# Reading a minibinder interface on YbeY

The starting design is an 89-residue helical minibinder that lies across the bacterial endoribonuclease YbeY. The structures and binding effects described here come from computation rather than experiment.

Target sequence: MEIQIQFRRRTPGLSAAKIRRKAAALLDALGCPSKELSILFTDDGHIAKLNGIYRKKEGPTNVLAFPQGSPDDLFTDMLGDVVISVDTAGREAESLGEPFEITIQRLMIHGLLHLLGYDHERSGEAAEEMEKEERRLLAMIREDN

Starting design: MSEIERNEREIVEAAAKGLRGFVERLKRRGLTVSEFARREGMSLEDVAEELLRRAVHRFIVPTAEPSPLTAESRNRAFRRVLRLVKENA

Predicted structure:
């Protein structure tokens, strides 16, 4: 299992070691212990460019997921990239009255589930299933500091 | 070295790494690249194209550079990746 954690800018509230450990726990819980994952923490400017390139939308967003291939793909063990704007996440955490680290964990889980094919916009049942899984996984990793 | 030339080198290196992992995964399943390609209805050129496409995609995400290669540099990268694929077929 190889989990790449990158920061495009200094983010004092986050530990790469903690994030890697929590991401590994998520992959184990999702039945993907041998898969690779990349998590990129970036700013609004960078994620807005990606949002324009891949989603054809203007402006930043909190998280984007970029699948590399299917889970059974023989070309690669890489699930893909999860890209998180720490700027947007910071505003979201403040708005919700939620610790920044918890907001980051929620966004990591959300991005990872998208890499695995969950799609909350397909139907109400898909959204409920994804939300249930997000709650389960968040509860699991919140206790593991 | 120009930015395009640097990108080309990095993307070819990423594709080469992808090929090594691909060959290893196939070997564990008792398959060569040629046998995989035949089963999937792919030419070796198709295999090289897929490896290159994935390497370009992985390059774009951290850089946000939508056009890291020119048509010419992409053709050079493709030929280099195809050579590696044939050597490992």
């Amino acid at each position: 299992m190889e989990i790449q954690i990158q920061f495009r800018r200094r983010t004092p509230g986050l530990s790469a070691a903690k994030i890697r450990r929590k991401a590994a726990a998520l992959l184990d819980a999702l039945g993907c212990p041998s898969k690779e994952l990349s998590i990129l923490f970036t700013d609004d400017g960078h994620i807005a460019k990606l949002n324009g390139i891949y989603r054809k939308k203007e402006g930043p967003t909190n998280v984007l997921a970029f699948p590399q291939g299917s889970p059974d793909d023989l070309f690669t063990d890489m699930l893909g990239d999860v890209v998180i704007s720490v700027d947007t996440a910071g505003r979201e955490a403040e708005s919700l009255g939620e610790p920044f680290e918890i907001t980051i964990q929620r966004l990591m889980i959300h991005g990872l589930l998208h890499l695995l094919g969950y799609d909350h916009e397909r139907s109400g049942e898909a959204a409920e299933e994804m939300e249930k899984e997000e709650r389960r996984l968040l509860a699991m990793i919140r206790e593991d500091n | 070295m120009s930015e395009i030339e640097r990108n080309e080198r990095e993307i070819v290196e990423a594709a080469a790494k992808g090929l090594r992992g691909f060959v290893e995964r196939l070997k564990r399943r008792g398959l060569t690249v040629s046998e995989f390609a035949r089963r999937e209805g792919m030419s070796l050129e198709d295999v090289a194209e897929e490896l290159l496409r994935r390497a370009v995609h992985r390059f774009i995400v951290p850089t946000a550079e939508p056009s890291p290669l020119t048509a010419e540099s992409r053709n050079r990268a493709f030929r280099r990746v195809l050579r590696l694929v044939k050597e490992n077929a």

Binder F22, R25, R29, F36, M42, E50, L51 and R54 surround a target loop carrying L74 and F75. Further along helix 3, binder H57, R58, I60 and V61 meet target Y54, F66, Q68 and D81, and P62 hydrogen-bonds through its backbone to target R8 and H46. The binder loop that follows rests A64 and P66 against target K49, L50 and I53.

Every replacement is in the binder, and each variant is compared with the running best, initially the starting design.

## Helices 1 and 3 at the target loop

Q: What happens when E50Q, L51F and T63N are made together in helix 3?

A: Predicted affinity falls. Binder Q50 and F51 lie against target F75 as their predecessors do, and N63 only grazes target R8 and H46. Binder R54 loses a backbone hydrogen bond with target Q68, but no single replacement can be blamed.

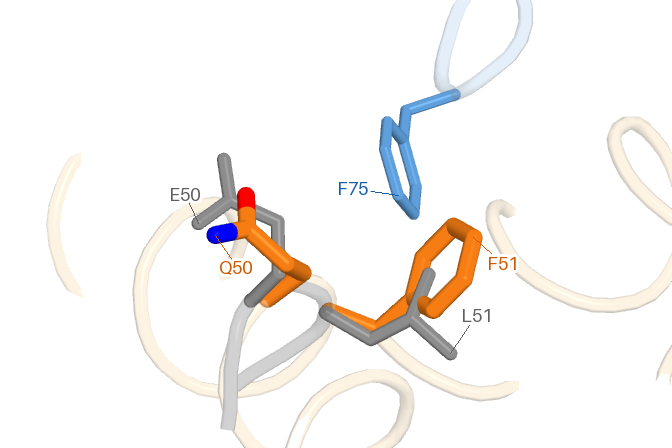
E50Q and L51F beside target F75, with old side chains in gray, new ones in orange and target residues in blue. Dashes in these pictures mark polar contacts in a single prediction; the text counts only contacts that most of the models share.

Q: How does E50A fare alone?

A: It is expected to be a weaker binder. Glutamate's carbon chain rests on target F75, whereas alanine hardly reaches L74 or F75. Binder R54 and H57 gain polar contacts, but R25 and R29 lose some packing against the target loop. The short side chain may leave F75 less well covered.

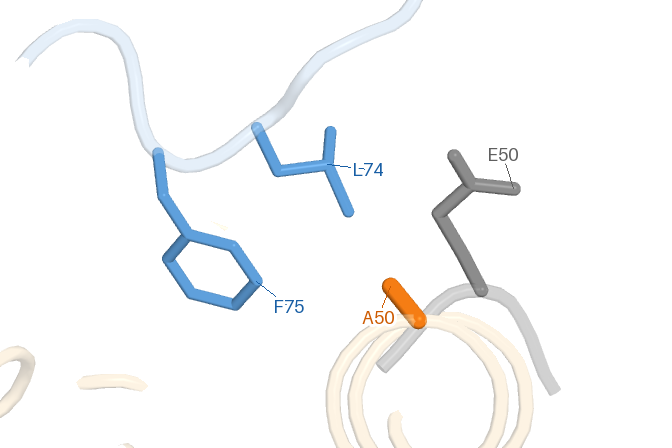
E50A with target L74 and F75.

Q: What does R25H do in helix 1?

A: The replacement is predicted to be deleterious. Arginine hydrogen-bonds to the backbone of target L74 and F75, lies along the loop and forms a salt bridge with target D77. Histidine, shorter and mostly uncharged, keeps only a hydrogen bond to D77, so it probably grips the loop less well.

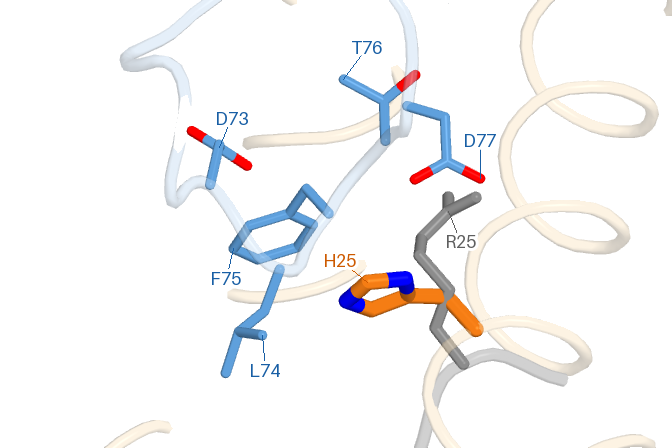
R25H with target D73, L74, F75, T76 and D77.

## The binder loop and the rim of target L74 and F75

Q: What follows from A64Q, in the loop after helix 3?

A: Predicted affinity is far lower. Alanine's methyl group nestles against target K49 and L50, and with glutamine the complex has no reliable modelled arrangement. This spot may not accommodate a larger or more polar group.

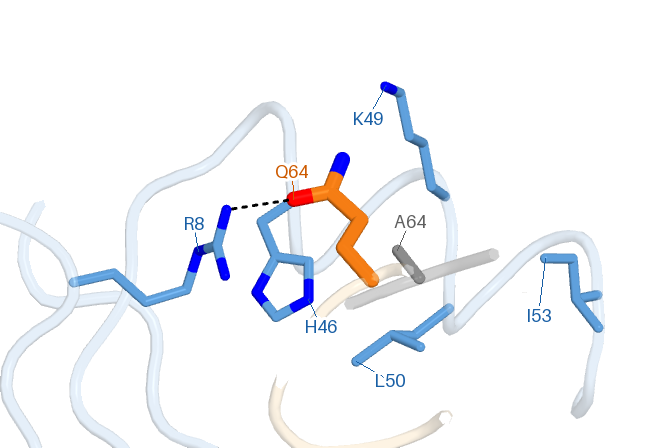
A64Q with target R8, H46, K49, L50 and I53.

Q: What is the effect of L51F by itself?

A: It is predicted to be neutral. Leucine and phenylalanine both contact target F75, suggesting that either hydrophobic side chain serves. The earlier decline with L51F therefore more likely involves E50Q, T63N or the combination. The running best is unchanged.

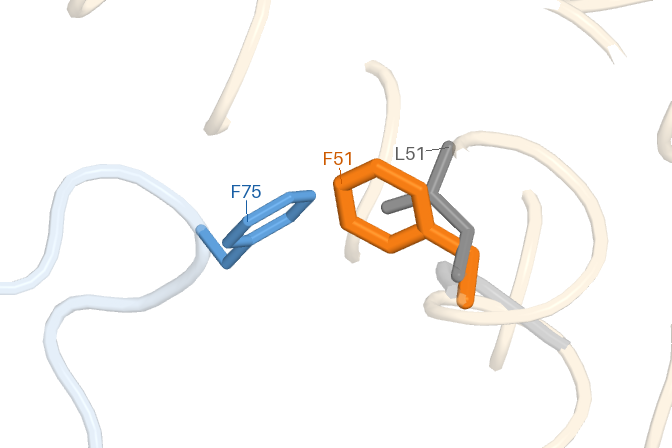
L51F beside target F75.

Q: How does R29W, in helix 1, compare?

A: Predicted affinity is lower. Arginine lies against target L74, while tryptophan finds no lasting contact, and the bond between binder R54 and target Q68 disappears. A flexible chain may reach L74 where a rigid ring cannot.

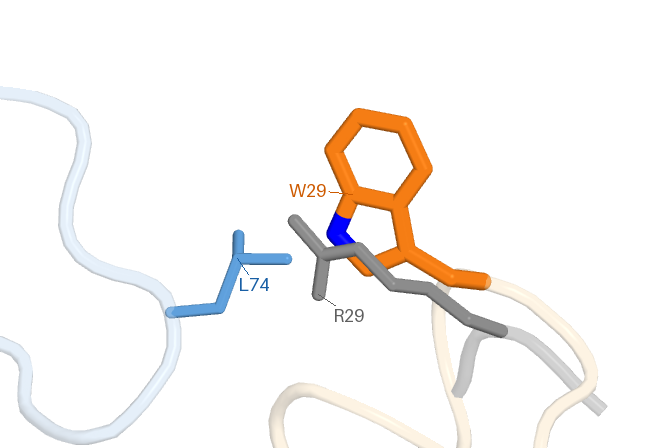
R29W near target L74.

Q: What about R29L, R58N and A64N together?

A: This variant is expected to be a much weaker binder. Its placement is uncertain, so only the old contacts offer clues: binder R29 touches target L74, R58 forms a salt bridge with target D81, and A64 meets target K49 and L50. Asparagine at 64 echoes the glutamine result, though any of the replacements could contribute.

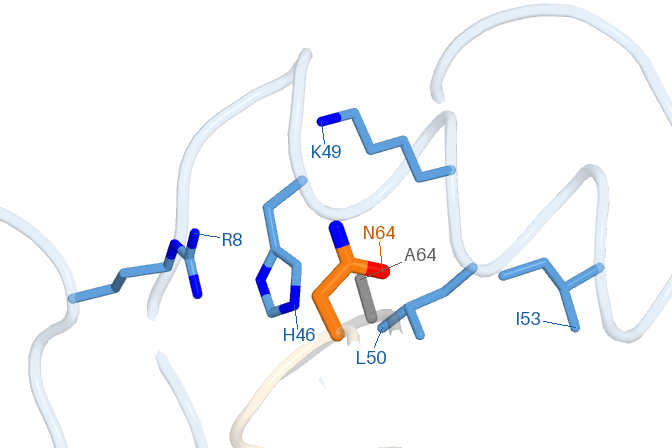
A64N with target R8, H46, K49, L50 and I53.

Q: What does R25K do?

A: Predicted affinity falls. Lysine keeps the salt bridge to target D77, but its hydrogen bonds go to the backbone of target D73 and T76 instead of L74 and F75, and its charge sits near target K35. Positive charge alone seems insufficient, and arginine's broad guanidinium group probably suits this backbone better.

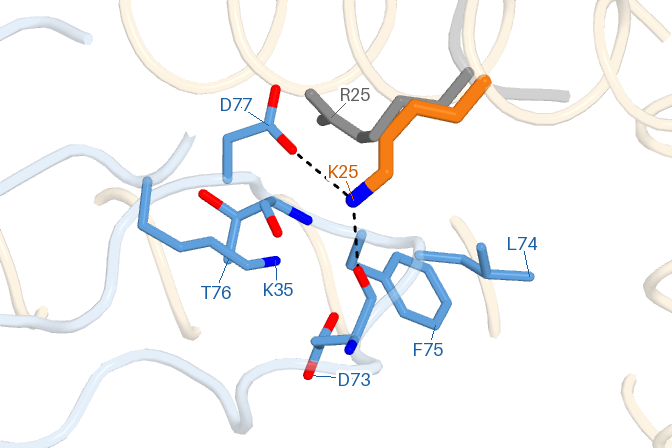
R25K with target K35 and the loop from D73 to D77.

Q: What results from V47K, E50N and A64S?

A: The combination is predicted to be strongly deleterious, and no dependable binding mode emerges. In the running best, V47 brushes target F75, E50 rests on it, and A64 meets target K49 and L50. Serine is small, so if position 64 contributes here, polarity may matter as well as size.

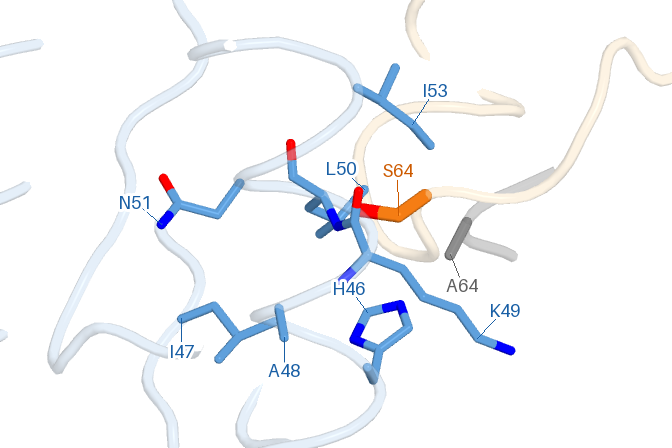
A64S laid onto the earlier design's pose, with target H46, K49, L50, I53 and their neighbors.

Q: How do R25Y, E50V and H57L fare as a set?

A: Predicted affinity falls sharply, with no trustworthy model of the complex. The set removes the arginine that holds target D77, shortens a side chain covering target F75, and takes away the histidine lying against target Y54 and F66. Their separate effects are unknown.

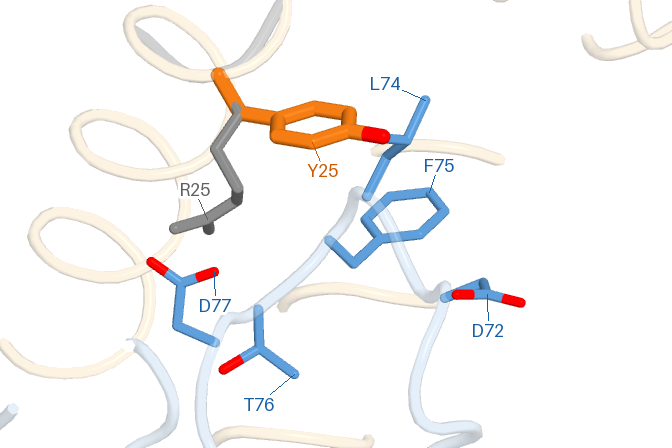
R25Y laid onto the earlier design's pose, with target D72, L74, F75, T76 and D77.

Q: What happens when E50R reverses a charge in helix 3?

A: Predicted affinity is about the same. Arginine rests on target F75 as glutamate does. Binder H57 gains hydrogen bonds to target Y54 and D81, while R54 loses its bonds with target Q68 and D73, and F22 loses touch with target L74. Taken with E50A, this suggests that length matters more than the sign of the charge. The starting design remains the running best.

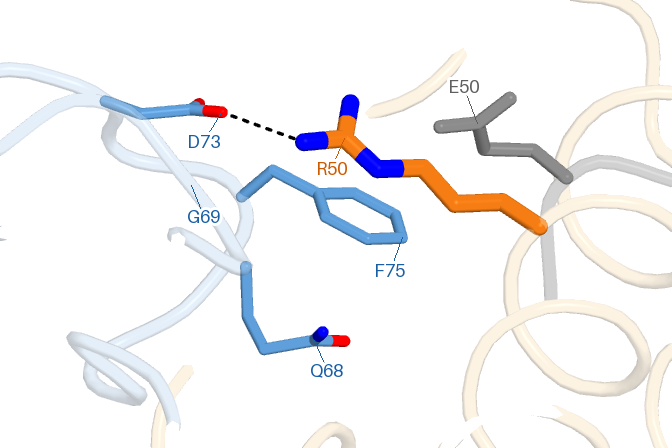
E50R with target Q68, G69, D73 and F75.

## The end of helix 3

Q: What does V61I do?

A: Predicted affinity rises. Isoleucine keeps valine's backbone hydrogen bond to target H46 and its contacts with target F66 and D81, and it also reaches target Y54. The extra carbon plausibly fills this partly aromatic surface better. Binder H57 gains a hydrogen bond to Y54, while R54 loses its bond with target Q68, so that loss need not be costly. V61I is carried forward in the new running best.

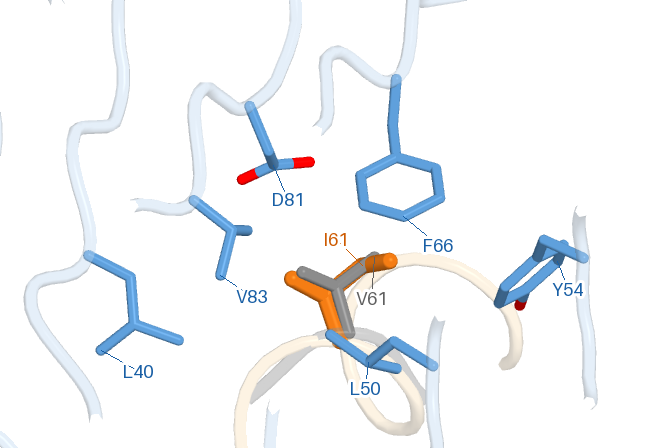
V61I with target L40, L50, Y54, F66, D81 and V83.

Q: What comes of adding V47N, I60L and A64T?

A: A much weaker binder is expected, and its position on the target is unresolved. Beforehand, V47 skims target F75, I60 leans on target Y54, and A64 sits by target K49 and L50. Another polar residue at 64 fits the earlier pattern, although this variant does not isolate it.

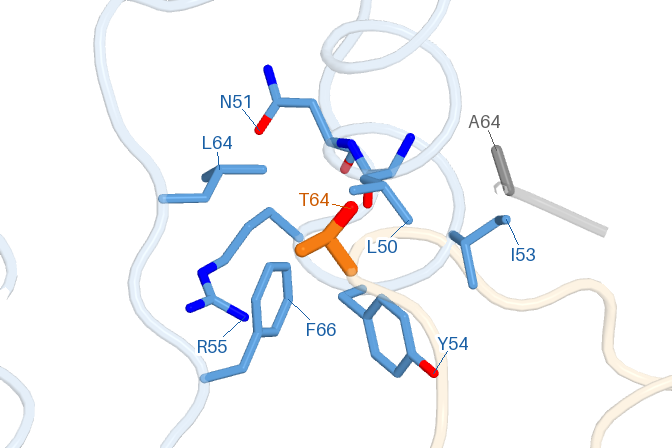
A64T laid onto the earlier design's pose, with target L50, I53, Y54, F66 and their neighbors.

Q: What is the outcome of R25Y, R54G and P62Q?

A: Predicted affinity is lower. Tyrosine touches target D77 but lacks arginine's salt bridge and hydrogen bonds. Glycine gives up the salt bridge to target D73 and the contact with F75, and binder F36 and E50 also come away from F75. Glutamine adds a hydrogen bond to target Q6, which apparently cannot offset the looser hold on the loop.

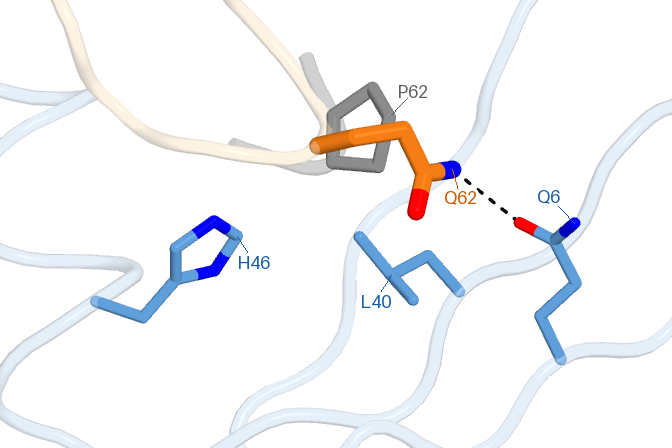
P62Q with target Q6, L40 and H46.

## Helix 3 and the target's strands

Q: How does the variant with R39P, R58T and P62L compare?

A: Predicted affinity is much lower, and the binder cannot be placed with confidence. R39 has no persistent target contact, but proline could distort helix 2. Threonine cannot reproduce the salt bridge from R58 to target D81, and leucine replaces a proline whose backbone bonds to target R8 and H46. The cause cannot be singled out.

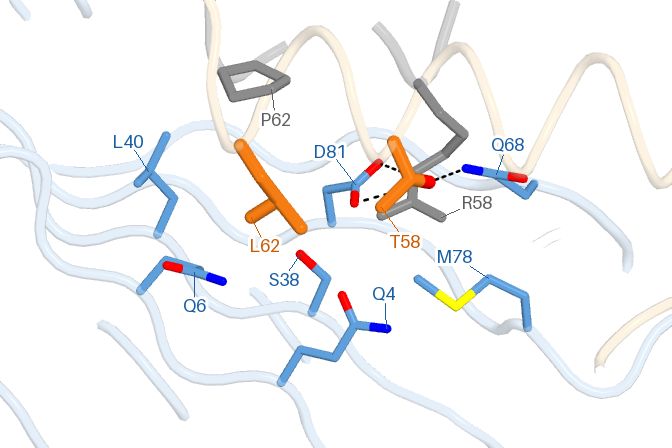
R58T and P62L with target Q4, Q6, S38, L40, Q68, M78 and D81.

Q: What about G18V, R58H and P62E?

A: Together they are predicted to be neutral. Position 18, in helix 1, remains at the fringe of target F75. Histidine trades the salt bridge with target D81 for a hydrogen bond. Glutamate bonds to target Q6 and keeps the backbone bond to target R8, though not to H46. Gains and losses may cancel, and the V61I design stays the running best.

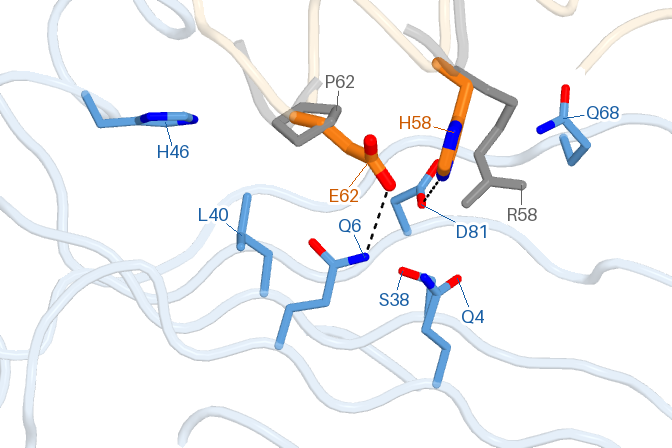
P62E and R58H with target Q4, Q6, S38, L40, H46, Q68 and D81.

Q: What do P62L, E65I and P66A do at the helix end and in the following loop?

A: This variant is expected to be a much stronger binder. Leucine keeps the backbone bond to target R8 but not to H46, position 65 still makes no lasting contact, and alanine touches target I53 as proline does. Binder H57 now hydrogen-bonds to target Q68 instead of Y54, and R58 reaches target M78, while H57 leaves target F66 and I61 leaves Y54.

These contacts do not explain so large a gain, though removing the prolines may let the backbone settle differently. The result also suggests that P62L is not by itself responsible for the decline seen with R39P and R58T. All three replacements enter the running best.

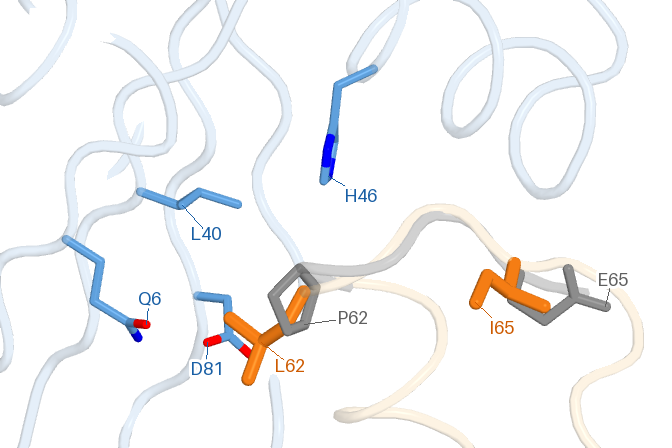
P62L and E65I with target Q6, L40, H46 and D81.

Q: What happens with V47A, R54E and I61R?

A: Predicted affinity falls steeply. Position 47 stays marginal to target F75. Glutamate at 54 touches target Q68 but loses the hydrogen bond to its backbone, the salt bridge with target D73 and the contact with F75. Arginine at 61 gains a salt bridge to target D81, yet brings charge beside target Y54 and F66. Either charge change could be costly.

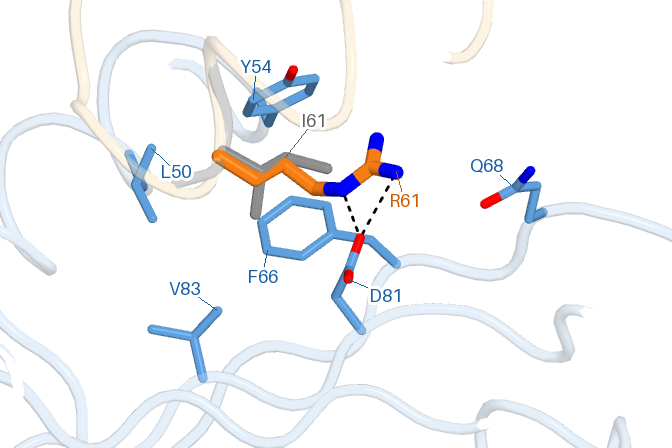
I61R with target L50, Y54, F66, Q68, D81 and V83.

## What YbeY asks of a binder

The best design overall carries V61I, P62L, E65I and P66A. Its modelled interface is confident, and its predicted affinity is far higher than that of the starting design.

Final design: MSEIERNEREIVEAAAKGLRGFVERLKRRGLTVSEFARREGMSLEDVAEELLRRAVHRFIILTAIASPLTAESRNRAFRRVLRLVKENA

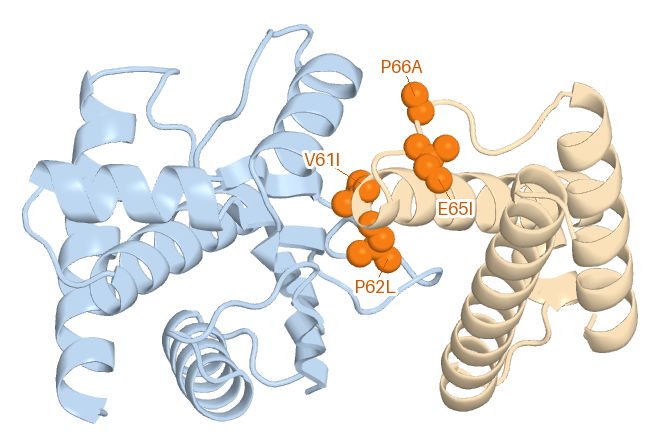
The whole final complex, with the target in pale blue, the binder in pale orange and side chains that differ from the start as orange spheres.

The predictions favor enclosing target L74 and F75 with hydrophobic side chains, including binder F22, L26, F36 and leucine or phenylalanine at 51. Long, flexible glutamate or arginine suits position 50, and arginine is preferred to tryptophan at 29. Arginine at 25, which engages both the target's loop backbone and D77, is favored over histidine or lysine.

Binder R54 and R58 pair with target D73 and D81, although the evidence for keeping them comes from combined replacements, and histidine at 58 is tolerated in one combination. Near target Y54 and F66, the favored design keeps H57 and I60 and uses isoleucine at 61. L62, I65 and A66 are favored as a set, with alanine retained at 64 against target K49 and L50.

The predictions argue against larger or polar residues at 64, alanine at 50, and changes that loosen the arginines' hold on the target's acidic loop.